Researcher: The target is a predicted HicB-family nuclease of the RNase H fold from Anaerovibrio lipolyticus: MEKTLEYYMELDYPVELSKIKPEDGGGFFVYVPLLPGCMSDGDTLEEAYSNIEEAKKEWFSSMIERKMEIPEPTSMR

The starting binder is a nanobody: DVQLQASGGGSVQAGGSLRLSCVASQNISDFLAMGWYRQVPGSQRERVALIHEEYAQSAGSVEGRFTISRDNAKNSIYLQMNNLKPEDSAVYYCRAITTSSYWGQGTQVTVSS

A model of the two together, with the target as the first chain:
Amino acid sequence: MEKTLEYYMELDYPVELSKIKPEDGGGFFVYVPLLPGCMSDGDTLEEAYSNIEEAKKEWFSSMIERKMEIPEPTSMR
Amino acid sequence: DVQLQASGGGSVQAGGSLRLSCVASQNISDFLAMGWYRQVPGSQRERVALIHEEYAQSAGSVEGRFTISRDNAKNSIYLQMNNLKPEDSAVYYCRAITTSSYWGQGTQVTVSS
Repeated sequence: MEKTLEYYMELDYPVELSKIKPEDGGGFFVYVPLLPGCMSDGDTLEEAYSNIEEAKKEWFSSMIERKMEIPEPTSMR
Repeated sequence: DVQLQASGGGSVQAGGSLRLSCVASQNISDFLAMGWYRQVPGSQRERVALIHEEYAQSAGSVEGRFTISRDNAKNSIYLQMNNLKPEDSAVYYCRAITTSSYWGQGTQVTVSS
């Protein structure tokens, strides 16, 4: 049974956020360690989370189209 | 402090290409990330591309047309801009991200139809 974009979007991938000092314009750099190249930024925390969700969709869609294996987070039942 | 010097902007006809360069004053292998952003007067600065370690990503609005790359030996990142459109006209800024953020002075790109 083929795993879909919706399947991967429902998994709990850890996200790494780095806050940028306010005196340097502030904002956040954000990436998904398990998904190499899946990264984004945002001016607020809400924007950063929204943007990384969109980056995940693009990342998964590319891998599914290319029939490449997608890493999954640590399995829980 | 990190100093960033951006160059390579200019005027070009639609469909043309430009390559932007950004040279850092320090070893870029130590940075968390680097990127290119653009801004049109009266609008918010828009992310164009990011590079983290060896992984590169371009924003959806320029996907397939712009490619960011890095050369650690030259402490430089680049933006290869192909199939340029008038809506790509903006000031392009390079950025280095550590625990802080550093910006270059920007380079103007003007695309005429």

Where do they meet?

Modeller: Every structure and binding effect here is computed, with nothing measured. Numbering is sequential along each chain and follows no antibody scheme.

The site centres on target strands carrying F29, Y31, M39, S40 and D41. Binder L32 and A33 in CDR1 touch target F29. In CDR2, L50, H52 and Q57 gather around target M39, while Y55 rests on a neighbouring loop. Framework residues Y37 and R47 join CDR3's R95 at target D41. Also in CDR3, I97 meets target I20 and F29, and S100 hydrogen-bonds to target D24.

Researcher: What does Y55P+T99L+S101A do to the binder?

Modeller: It ranks lower than the start, which remains the running best. Y55 lies against target P36 and G37, whereas T99 and S101 only graze the target. The variant has no reliable pose. Proline may cost that packing or bend CDR2, but its effect is not isolated.

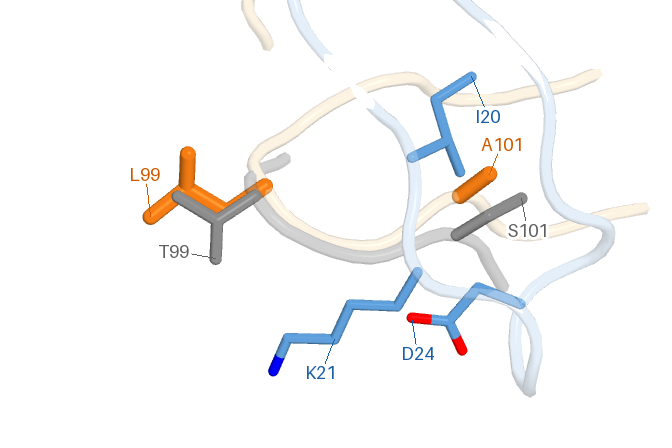
S101A and T99L near target I20, K21 and D24, with old side chains gray, new ones orange and target residues blue. Throughout, dashed lines are the polar contacts of just the one model drawn; the text counts only contacts that most of the models share.

Researcher: And Y55R+S100T?

Modeller: This scores below the start and is dropped. It replaces the ring against target P36 and G37 with a flexible, charged chain, and adds a branch to the residue bonding to target D24. Either could matter, and the new contacts are uncertain.

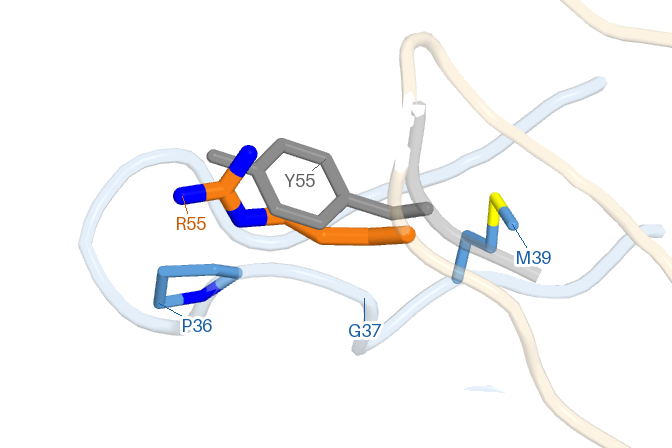
Y55R beside target P36, G37 and M39.

Researcher: How does Q57S+S100A fare?

Modeller: It is a better predicted binder and becomes the running best. Q57 packs against target M39 and hydrogen-bonds to its backbone, while the shorter serine hardly reaches it. A100 trades the hydrogen bond to target D24 for packing, and binder S101 gains a backbone-to-backbone hydrogen bond with D24. That new loop contact may outweigh the losses, though neither substitution can be credited alone.

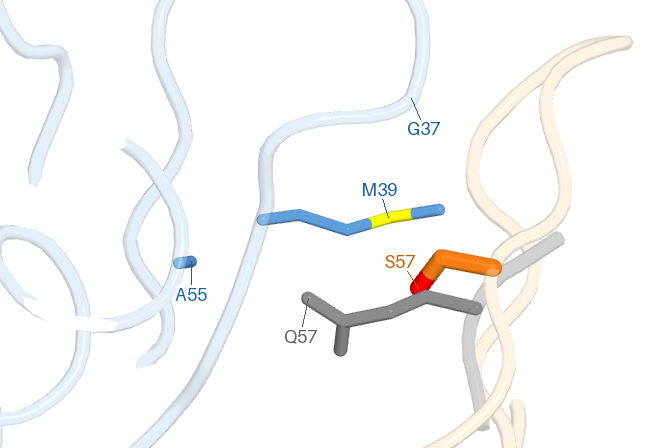
Q57S with target G37, M39 and A55.

Researcher: What about L50V+Y55I+R95L?

Modeller: That ranks far lower than the running best and is set aside. L50 covers target M39 and S40, Y55 touches target P36, and R95 forms a salt bridge with target D41. No dependable pose emerges, but leucine cannot replace that charge pairing, and the smaller CDR2 side chains may pack less well.

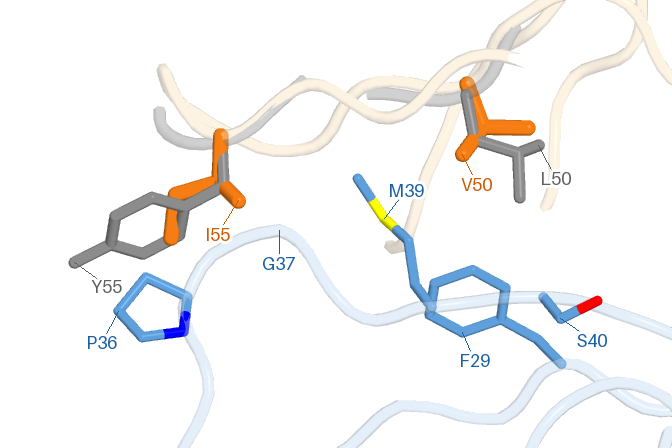
L50V and Y55I laid onto the earlier design's pose, near target P36, G37, M39 and S40.

Researcher: What happens with I97W alone?

Modeller: It scores far above the running best and takes its place. Tryptophan keeps isoleucine's contacts with target I20 and F29 and extends to G27, F28 and D41. Binder R95 also gains a hydrogen bond to the backbone of target G26, and S101 now touches target G25. The broad indole ring probably fills space between the target's loop and strands, helping the rest of CDR3 settle.

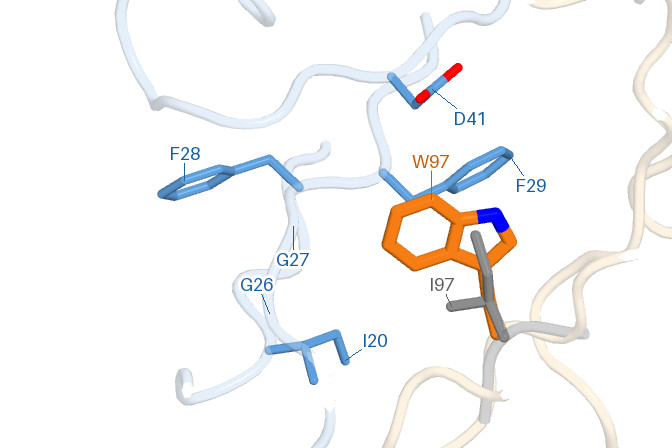
I97W among target I20, G27, F28, F29 and D41.

Researcher: With W97 in place, what does L50F+S101G do?

Modeller: It is a far poorer predicted binder, so neither substitution stays. The variant cannot be placed with confidence. Phenylalanine may crowd the spot leucine occupies over target M39 and S40. Glycine may loosen CDR3 where S101 touches target I20 and G25 and bonds to the backbone of D24.

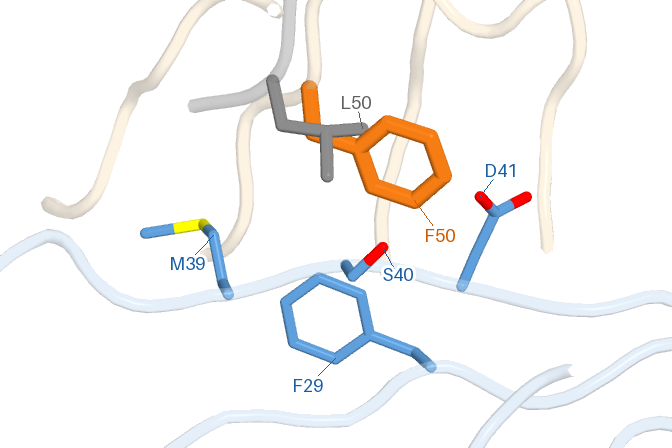
L50F beside target F29, M39, S40 and D41.

Researcher: And H52L+R95Q+T99S?

Modeller: The variant ranks far lower and is discarded. H52 lies against target F29, Y31 and M39, R95 links to target G26 and D41, and T99 makes little contact. Neutral glutamine cannot keep the salt bridge, a plausible cost, but without a trustworthy pose or separate variants the cause stays open.

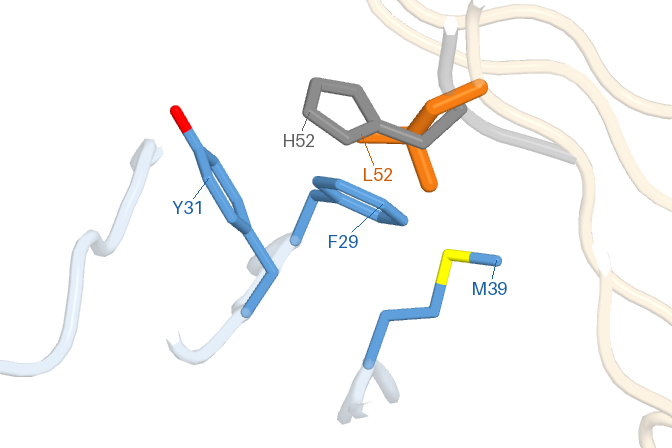
H52L laid onto the earlier design's pose, with target F29, Y31 and M39.

Researcher: How about L32N+S101F?

Modeller: It scores far below the running best, which stands. Polar asparagine replaces a hydrophobic partner of target F29, and a bulky ring replaces the small serine beside target I20, D24 and G25. Lost packing and crowding are both possible, although the resulting geometry is unresolved.

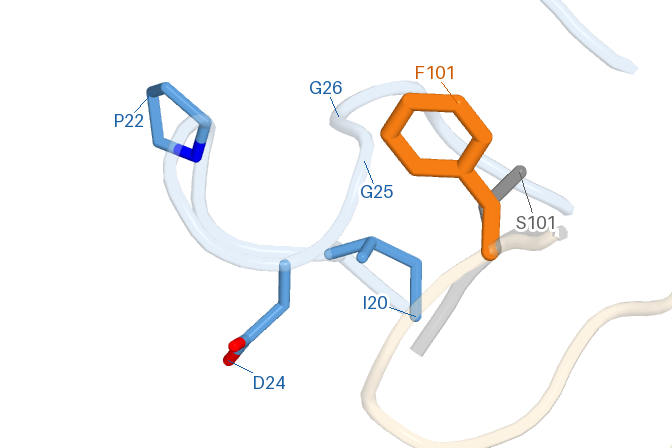
S101F overlaid on the earlier design's pose, near target I20, D24 and G25.

Researcher: What does L50H do by itself?

Modeller: It makes a far poorer predicted binder, so leucine stays. No convincing pose remains, and here one substitution is responsible. The surface at target M39 and S40 seems to suit leucine's nonpolar shape better than a rigid, polar ring.

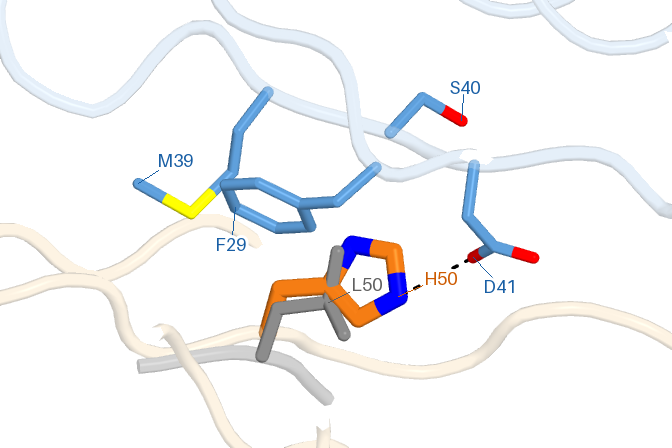
L50H with target F29, M39, S40 and D41.

Researcher: And A33L, in CDR1?

Modeller: This ranks far lower, and alanine is retained. Its methyl group already touches target F29. Leucine's contacts cannot be assigned, but there is probably too little room for it, however well a hydrophobic side chain suits an aromatic neighbour.

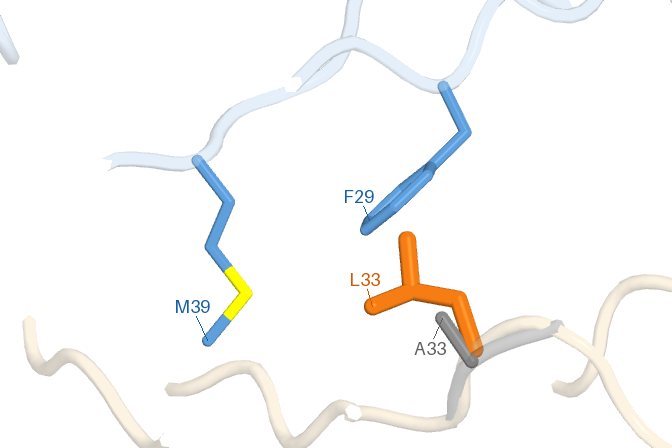
A33L laid onto the earlier design's pose, beside target F29 and M39.

Researcher: What comes of Y55R+R95S?

Modeller: It scores far below the running best and is not kept. It removes both the ring on target P36 and G37 and the arginine engaging target G26 and D41. The pose is uncertain, but an arginine added in CDR2 is unlikely to replace one positioned at the aspartate.

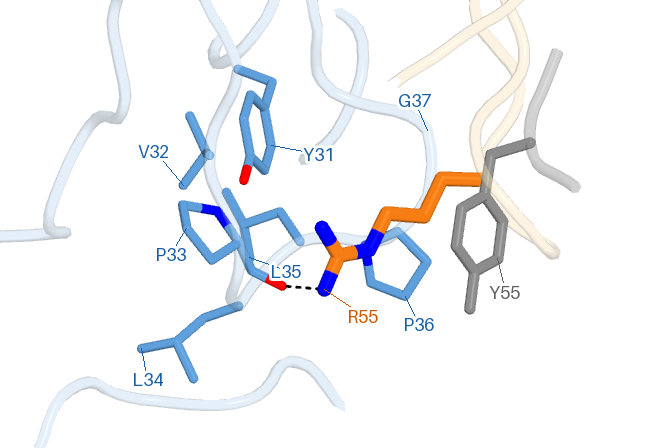
Y55R near target Y31, L35, P36 and G37.

Researcher: What about W97L?

Modeller: Leucine ranks far lower, so tryptophan remains. W97 spans target I20, G27, F28, F29 and D41, while the variant has no well-defined placement. Since isoleucine also does much less well here, hydrophobicity alone appears insufficient without the large, flat ring.

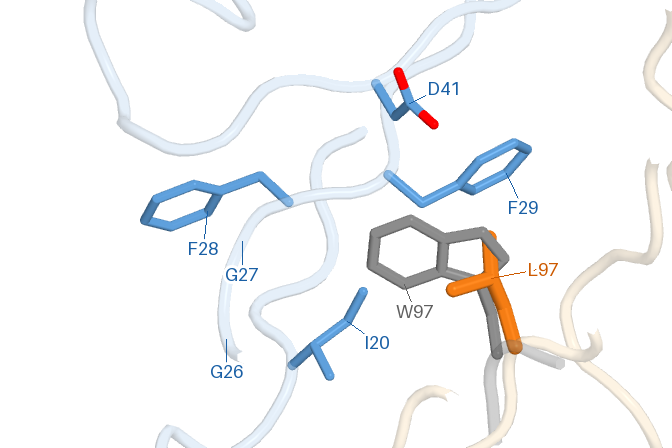
W97L among target I20, G27, F28, F29 and D41.

Researcher: How does L50S+Y55W compare?

Modeller: It is a far poorer predicted binder and is dropped. S50 keeps contact with target M39 but loses S40, and W55 keeps target P36 but loses G37. Binder R47 also loses its hydrogen bond to target S40 and its salt bridge with D41. A new hydrogen bond from binder S57 to the backbone of target G37 apparently cannot compensate. Substitutions in CDR2 can thus disturb contacts made by the framework.

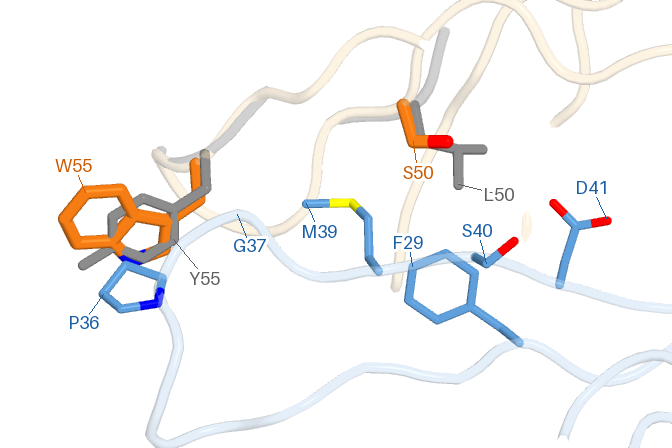
Y55W and L50S with target P36, G37, M39, S40 and D41.

Researcher: And W97V+A100W+S101R, all in CDR3?

Modeller: That scores far below the running best, which is unchanged. Valine removes the broad ring over target F29 and its neighbours, while large side chains replace small ones beside target D24. There is no credible pose to inspect. Losing tryptophan may be enough, judging from W97L, but crowding could contribute.

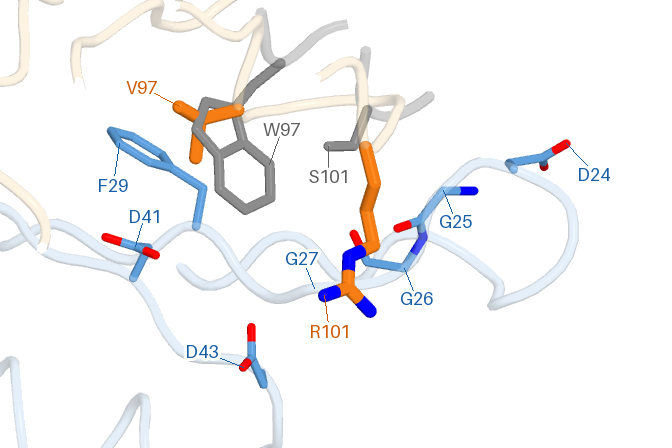
W97V and S101R overlaid on the earlier design's pose, near target D24, G25, F29 and D41.

Researcher: What does H52W do?

Modeller: It ranks far lower and is not adopted. Tryptophan touches target F29, Y31 and M39, just as histidine does, so the contacts do not explain the result. The larger rigid ring may simply fit awkwardly.

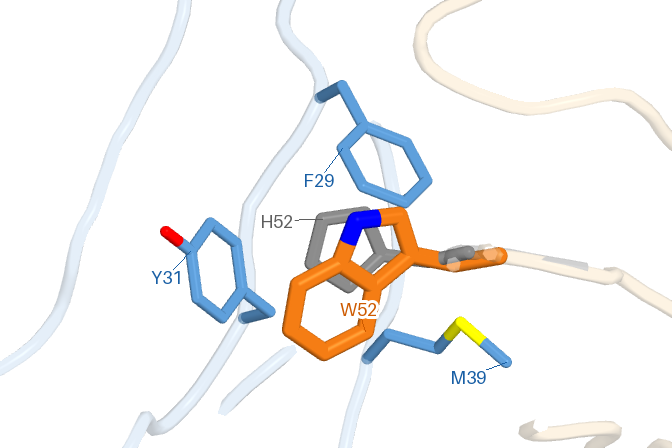
H52W against target F29, Y31 and M39.

Researcher: And H52R+S57Y+A100G?

Modeller: This is a better predicted binder, and it becomes the running best. Where S57 only brushes the target, Y57 packs against target M39 and hydrogen-bonds to E58 in a target helix. R52 keeps target Y31 and M39 but gives up F29, and G100 retains little of alanine's contact with target D24.

Elsewhere, binder R47 gains packing against target D41, Y55 loses target G37, and R95 loses its bond to target G26. Tyrosine's reach is an appealing explanation, but the gain belongs to the combination.

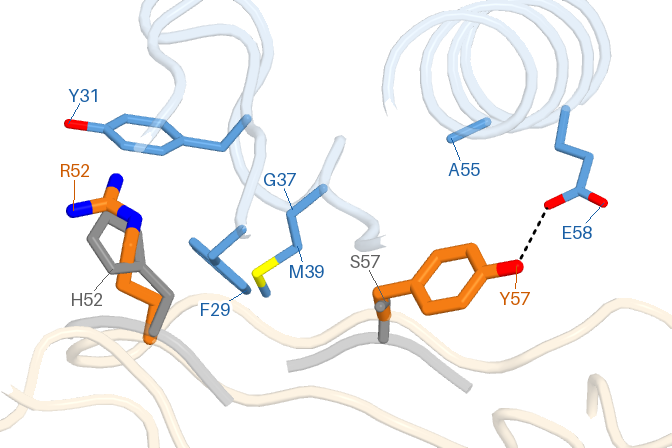
H52R and S57Y with target F29, Y31, M39 and E58.

Researcher: What about T98S?

Modeller: It ranks about level, so the running best keeps threonine. Both residues only skim target I20, which suggests that threonine's extra methyl group matters little at this CDR3 position.

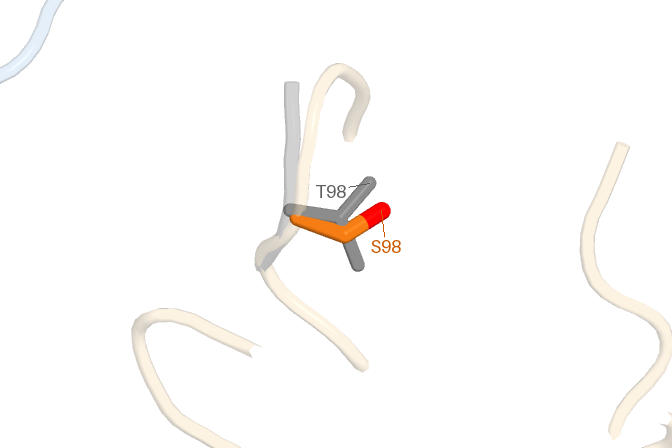
T98S, with no target residue close enough to be drawn.

Researcher: Which design is best overall?

Modeller: The one carrying H52R+Q57Y+I97W+S100G relative to the start. It ranks far higher than the starting nanobody and has a confidently predicted interface: DVQLQASGGGSVQAGGSLRLSCVASQNISDFLAMGWYRQVPGSQRERVALIREEYAYSAGSVEGRFTISRDNAKNSIYLQMNNLKPEDSAVYYCRAWTTGSYWGQGTQVTVSS

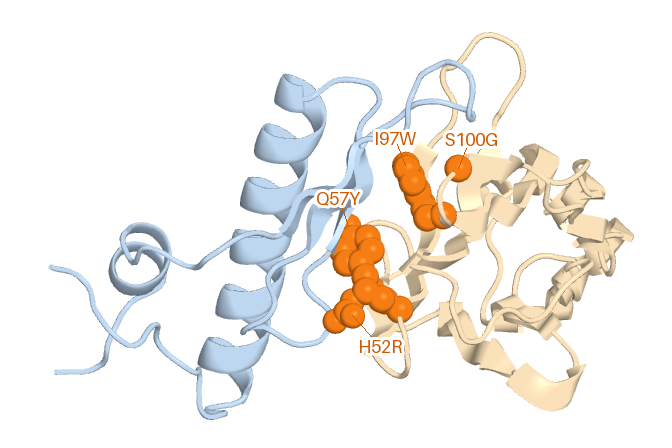
The whole final complex, with the target pale blue, the binder pale orange and side chains that differ from the start as orange spheres.

Researcher: What does this target want from a binder?

Modeller: The predictions most clearly favor tryptophan at binder position 97, spreading from target I20 across F29 to D41. They also favor polar partners for that aspartate: a hydrogen bond from binder Y37 and salt bridges from R47 and R95. That reading rests mainly on contacts, since Y37 and R47 are never varied and R95 never changes alone.

Over target F29, M39 and S40, close fit seems to matter, with binder L32, a small A33 and an aliphatic L50. Binder Y55 is worth keeping against target P36, though its replacements all come with other substitutions. Binder R52, Y57 and G100 are favored as a set, with the tyrosine reaching target E58. Small residues at binder positions 100 and 101 appear to suit the backbone contact with target D24.

The predictions argue against smaller aliphatic residues at 97, extra bulk at 33, tryptophan at 52, polar or aromatic replacements at 50 and, less directly, losing the positive charge at 95.